# A series of minibinder variants against SarZ

The target was the HTH-type transcriptional regulator SarZ.

Target sequence: MTNTTAPDKSLSATKVSNVDLQLCFALYSASLSMTKTYKPLLSKLKLTYPQYLVLLVLWEKDGMTVNSISERLFSDSGTLTPLLKRLEKLGMIQRQRAREDERKVIITLTEAGRLLQTESTNVHSQIACSTGCTITELQALNNQLIMLRTNLIKNLNTV

Starting binder: SEADLKLIEESIEDEAEMFADFLKWVAEDDYSEEEDERDAEAYRQHFEREMAKFLFFKNWLLQ

All structures and binding outcomes here were computed rather than measured, and may be mistaken.

## Round 1: E35H/D39L

The E35H/D39L variant's predicted binding fell far short of the starting binder's, so the start remained the working design. Binder D39 had rested against target P82 and formed a salt bridge with target K85, which binder E35 only grazed. The variant could not be placed reliably. Removing both acids near that lysine probably hurt, though neither swap was tested alone.

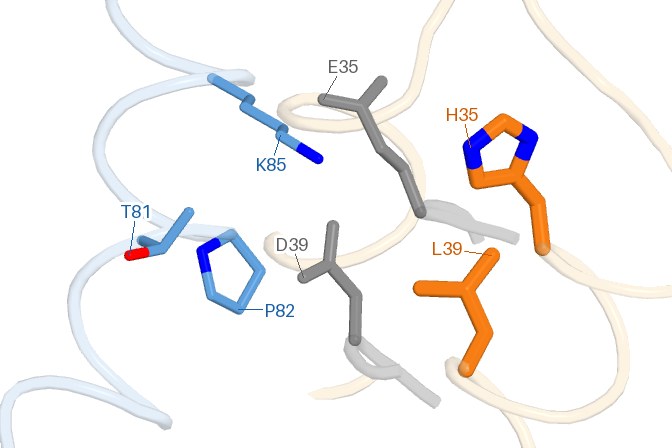
E35H/D39L laid onto the earlier pose near target T81, P82 and K85, with old side chains gray, new ones orange and target residues blue. Throughout, dashed lines are the polar contacts of just the one model drawn; the description keeps to bonds found in a majority of the models.

## Round 2: D4L/S11T

The computed outcome for D4L/S11T, compared with the working design, was a loss. On the binder's first helix, D4 had lain against target F25, and S11 against target L32. No dependable pose emerged, and the old contacts did not explain why greasier side chains fared worse beside hydrophobic partners.

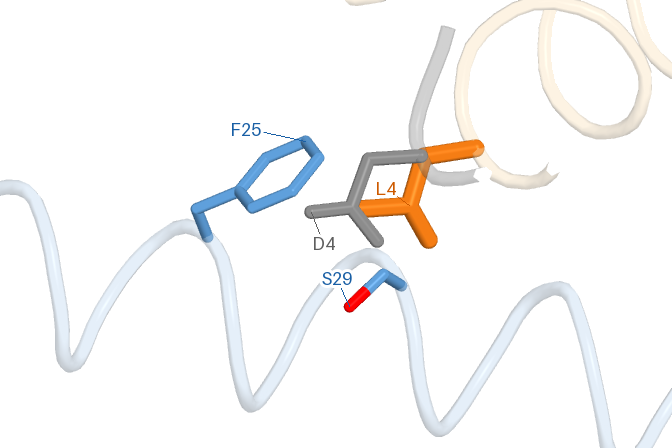
D4L beside target F25 and S29.

## Round 3: L7Q/W60Q

Where L7Q/W60Q was made, predicted affinity dropped sharply. Binder L7 had contacted target S29 and L32, while W60, on the binder's second helix, had covered target L21, Q22 and F25. The new binding position was uncertain, but polar glutamines would plausibly cover this largely hydrophobic surface poorly.

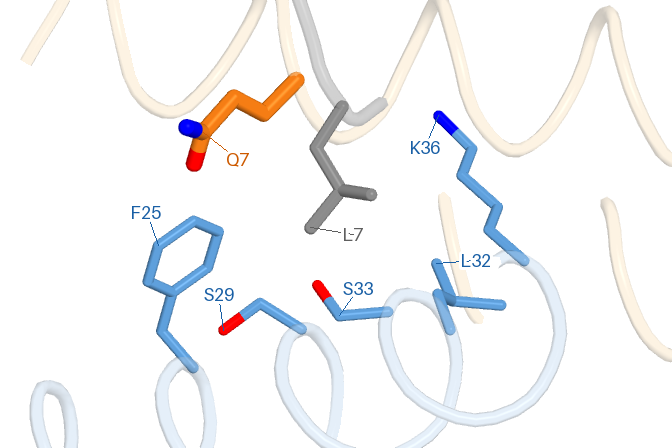
L7Q with target F25, S29, L32, S33 and K36.

## Round 4: D39E/W60K

With D39E/W60K in place, the binder was predicted to hold the target more loosely, and its pose was unresolved. D39E kept the charge that had paired with target K85 but lengthened the side chain. W60K replaced the ring against target L21 and F25 with a flexible, charged chain. Either could have been responsible.

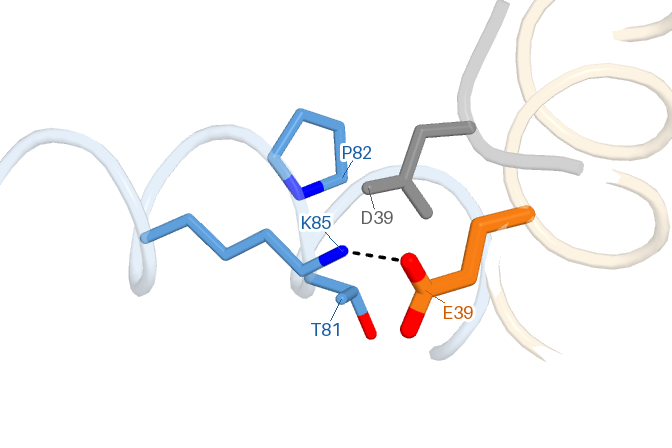
D39E near target T81, P82 and K85.

## Round 5: S11V/K53Y

For S11V/K53Y, modelled binding deteriorated greatly relative to the working design. Binder S11 had sat against target L32, and binder K53 against target Y28. A branched valine or a bulky tyrosine may have crowded these sites, but there was no trustworthy structure to check.

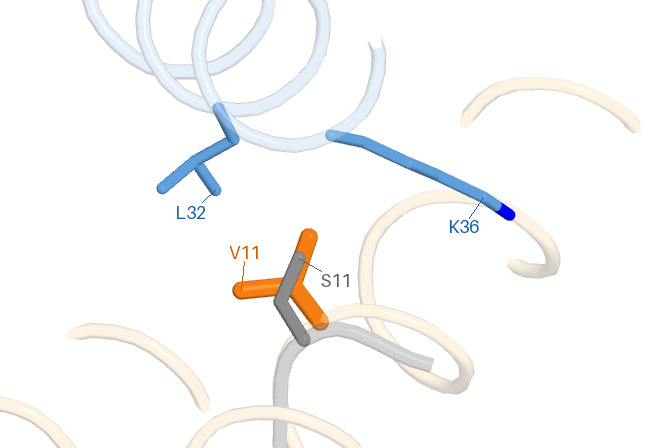
S11V beside target L32 and K36.

## Round 6: L7E/E10D

The L7E/E10D variant underperformed the working design in predicted binding and gave no clear pose. L7E put a charge where leucine had met target S29 and L32, and E10D shortened the acid that had paired with target K36. Poorer hydrophobic contact, shorter reach or both could have accounted for the loss.

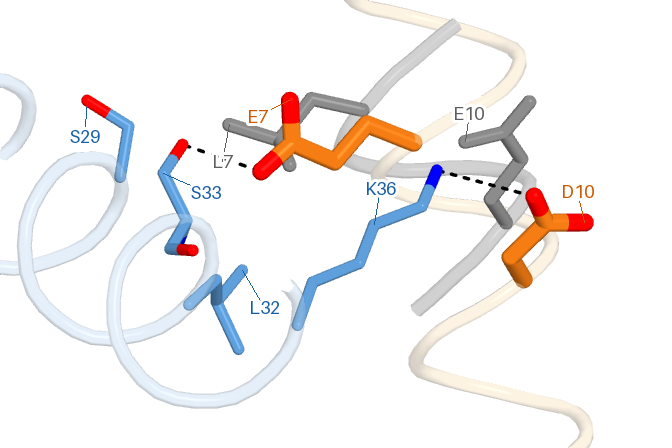
L7E/E10D with target S29, L32, S33 and K36.

## Round 7: D29A/F56I

Against the working design, the predicted outcome for D29A/F56I was a large loss. Binder D29, in the loop, had made no lasting target contact, whereas binder F56 had leaned on target L21. With the variant's placement in doubt, a loss of aromatic packing could not be told apart from a disturbed loop.

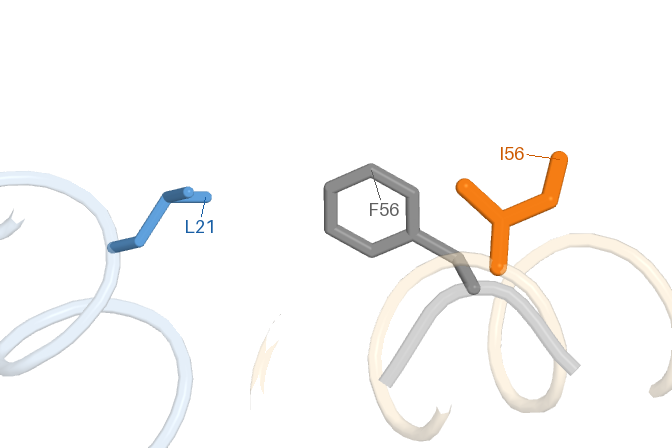
F56I laid onto the earlier pose beside target L21.

## Round 8: W25E/F57W

Where W25E/F57W was made, computed affinity climbed, and this variant became the working design. Binder W57 kept the phenylalanine's contacts with target C24, F25 and Y28 and also reached L21, suggesting that the larger ring filled this hydrophobic patch better.

Binder W25 had lain along target K85, R86 and K89; its replacement, E25, touched R86 and formed a salt bridge with it. Elsewhere, binder D30 lost its salt bridge to target K89, and binder R38 came near the like-charged target K85. The pair of swaps evidently outweighed those likely costs.

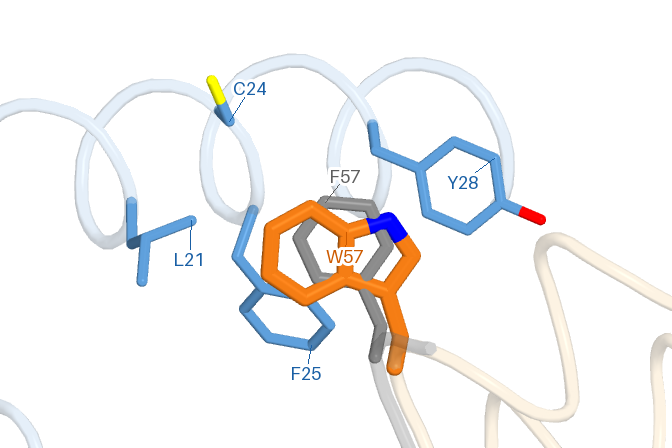
F57W among target L21, C24, F25 and Y28.

## Round 9: L7T/Q63L

Once L7T/Q63L was introduced, the binder was expected to bind far more loosely, and no reliable pose was found. The binder's terminal Q63 had lacked a steady partner, so suspicion fell mainly on L7T. Threonine is shorter, more polar and less suited to a helix than the leucine that had met target S29 and L32.

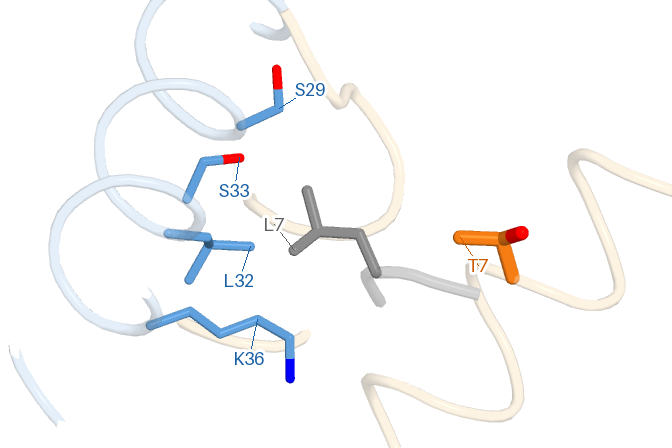
L7T laid onto the earlier pose near target S29, L32, S33 and K36.

## Round 10: L7A/F54I

For L7A/F54I, predicted binding deteriorated severely relative to the working design. Binder L7 and F54 had both touched target L32, and had also met target S29 and Y28, respectively. Shrinking both may have left that leucine poorly covered, although the variant's geometry was too uncertain to confirm it.

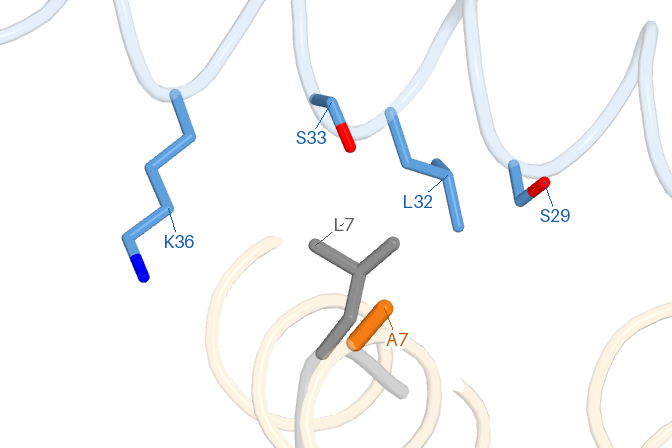
L7A with target S29, L32, S33 and K36.

## Round 11: E25W/F54L

The E25W/F54L variant's modelled binding outperformed the working design's, and both swaps were carried forward alongside W57. The restored binder W25 gave up the salt bridge to target R86 and lay against target K85 and R86, whose long, positively charged side chains can suit an aromatic face. Binder L54 kept contact with target Y28 but not L32. The new working design differed from the start only by F54L/F57W, so a predicted advantage over the start did not require E25.

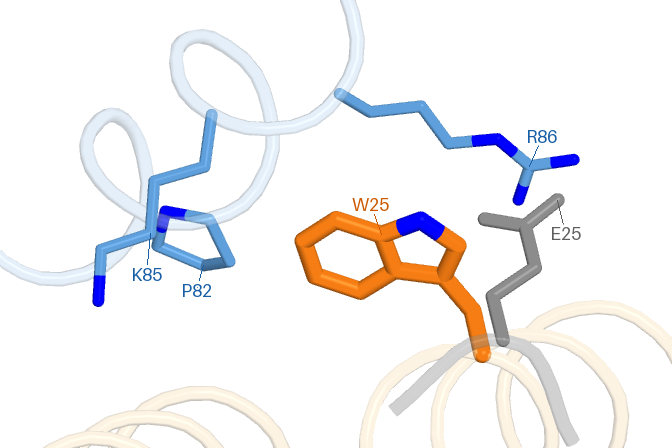
E25W near target P82, K85 and R86.

## Round 12: E10S/L54Y

The computed outcome for E10S/L54Y was a heavy loss against the working design. Binder S10 made hydrogen bonds to target K36 in place of the salt bridge, and binder D14 paired with that lysine instead. Binder Y54 reached target L32 as well as Y28, but binder I8 lost contact with target F25. The tyrosine may have shifted the helices, or the rearranged pairing may have been weaker.

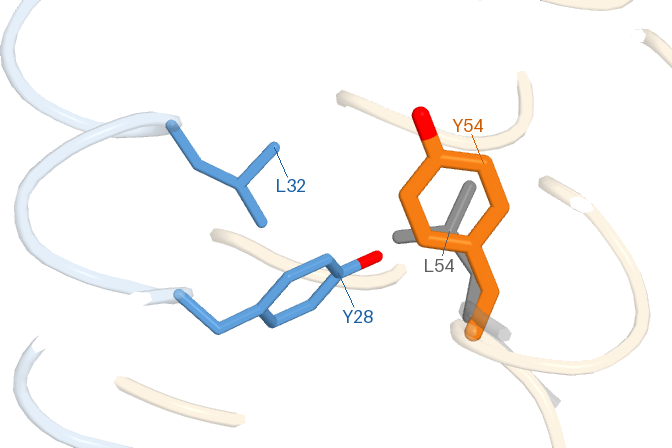
L54Y beside target Y28 and L32.

## Round 13: H46A/L54W

Where H46A/L54W was made, predicted affinity fell steeply. Binder H46 had rested on target T79, which alanine scarcely reached. Binder W54, despite its size, only brushed target Y28, where leucine had made firm contact. Too little side chain at one site and too much at the other was a plausible reading.

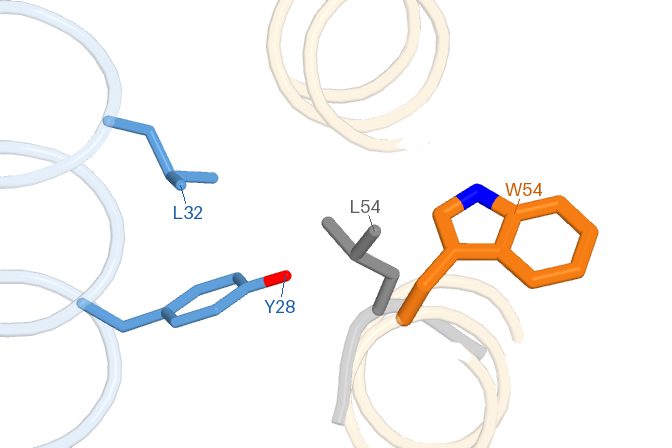
L54W with target Y28 and L32.

## Round 14: K53I/W57F

With K53I/W57F in place, the binder was predicted to bind more loosely. Binder I53 still met target Y28, as lysine had. Binder F57 kept target C24, F25 and Y28 but lost L21, which binder F56 picked up. This agreed with round 8 in favoring tryptophan at binder position 57, though neither round isolated it.

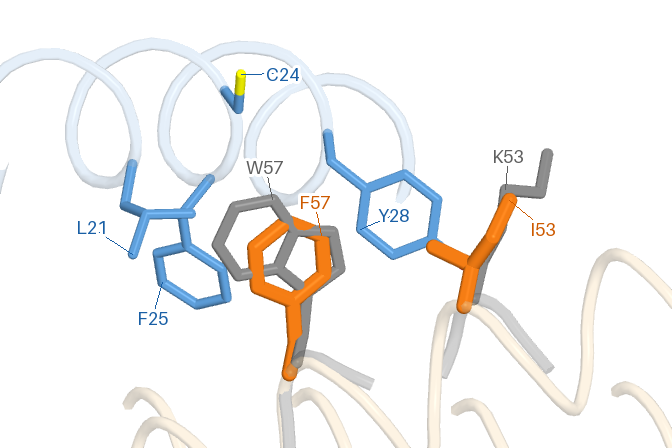
K53I/W57F among target L21, C24, F25 and Y28.

## Round 15: E9L/D29Q

For E9L/D29Q, modelled binding deteriorated greatly relative to the working design. Binder position 9 had no stable target contact before or after, and D29Q removed only a glancing touch on target K89. The first helix nevertheless appeared to shift. Binder D4 left target F25, and binder L7 left target S29 and L32, while binder D14, E15 and M18 picked up target K36, L32 and T48, respectively. The swapped residues' own contacts did not explain this rearrangement.

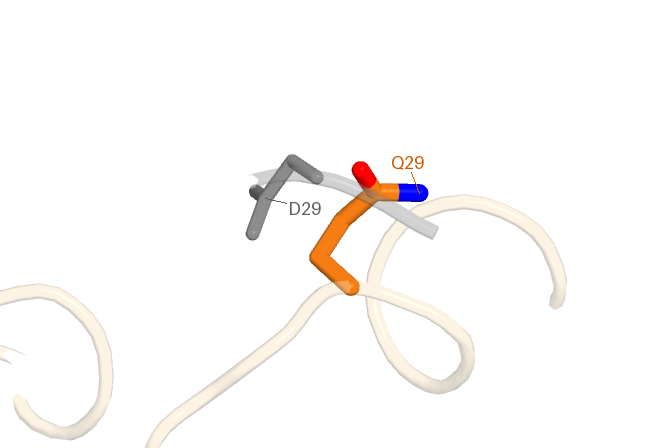
D29Q, with the old binder laid onto the new pose and no target residue close enough to draw.

## Round 16: F22E/Y43W

The F22E/Y43W variant outperformed the working design in predicted binding and replaced it. F22E traded contact with target P82 for a salt bridge to target R86. Binder W43 settled against target T79 and P82, where tyrosine had made no consistent contact. Binder E17 also gained a salt bridge to target K39, while binder W25 lost target K85. The swaps may have been complementary, with tryptophan taking over the proline as glutamate engaged the arginine.

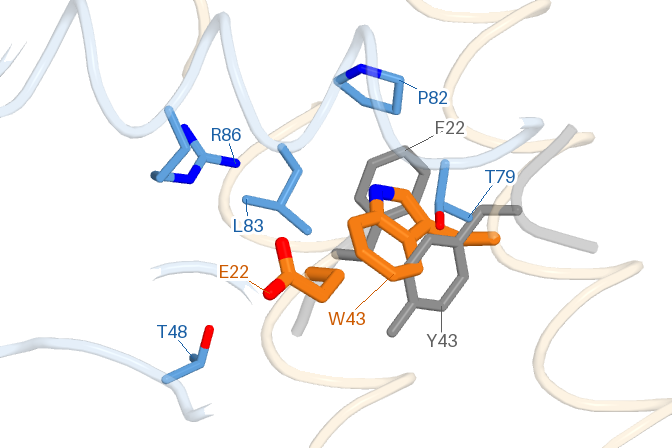
F22E/Y43W with target T48, T79, P82, L83 and R86.

## The final design and what the predictions favored

The best design came from round 16 and carried F22E/Y43W/F54L/F57W relative to the start. Its predicted binding was far better than the start's, and its interface was modelled with confidence.

Final binder: SEADLKLIEESIEDEAEMFADELKWVAEDDYSEEEDERDAEAWRQHFEREMAKLLFWKNWLLQ

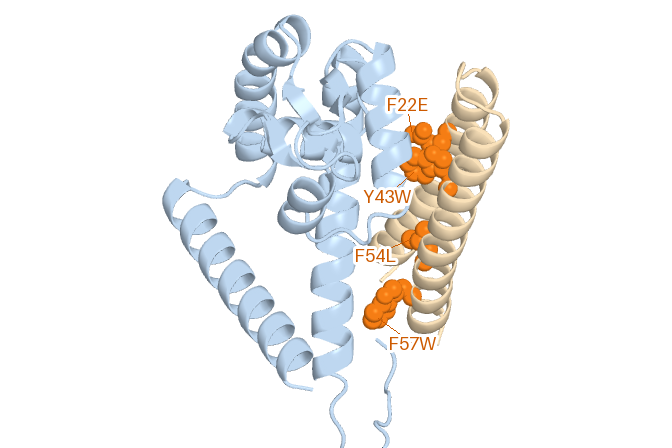
The whole final complex, with the target pale blue, the binder pale orange and side chains that differ from the start as orange spheres.

Because swaps came in pairs, preferences at single positions remained inferences. On the target helix bearing L21, C24, F25, Y28 and L32, the predictions favored hydrophobic cover from binder L7, I8, L54, W57, W60 and L61, supported by D4, S11 and K53. Large aromatic rings appeared to suit binder positions 57 and 60, and a medium-sized leucine position 54.

Around target T79 and P82, they favored the rings of binder W43 and H46. Nearby, binder W25 lay against target R86, and binder Y31 rested on target K85 while hydrogen-bonding to target E88 and R95. The target's basic residues were matched with binder acids: K36 with E10, K39 with D14 and E17, K85 with E35 and D39, and R86 with E22.

The predictions disfavored binders with a small or polar residue at position 7, glutamine or lysine at 60, tyrosine or tryptophan at 54, alanine at 46, or no acids at 35 and 39. They also argued against assuming that positions with little target contact, such as 9 and 29, were free to change.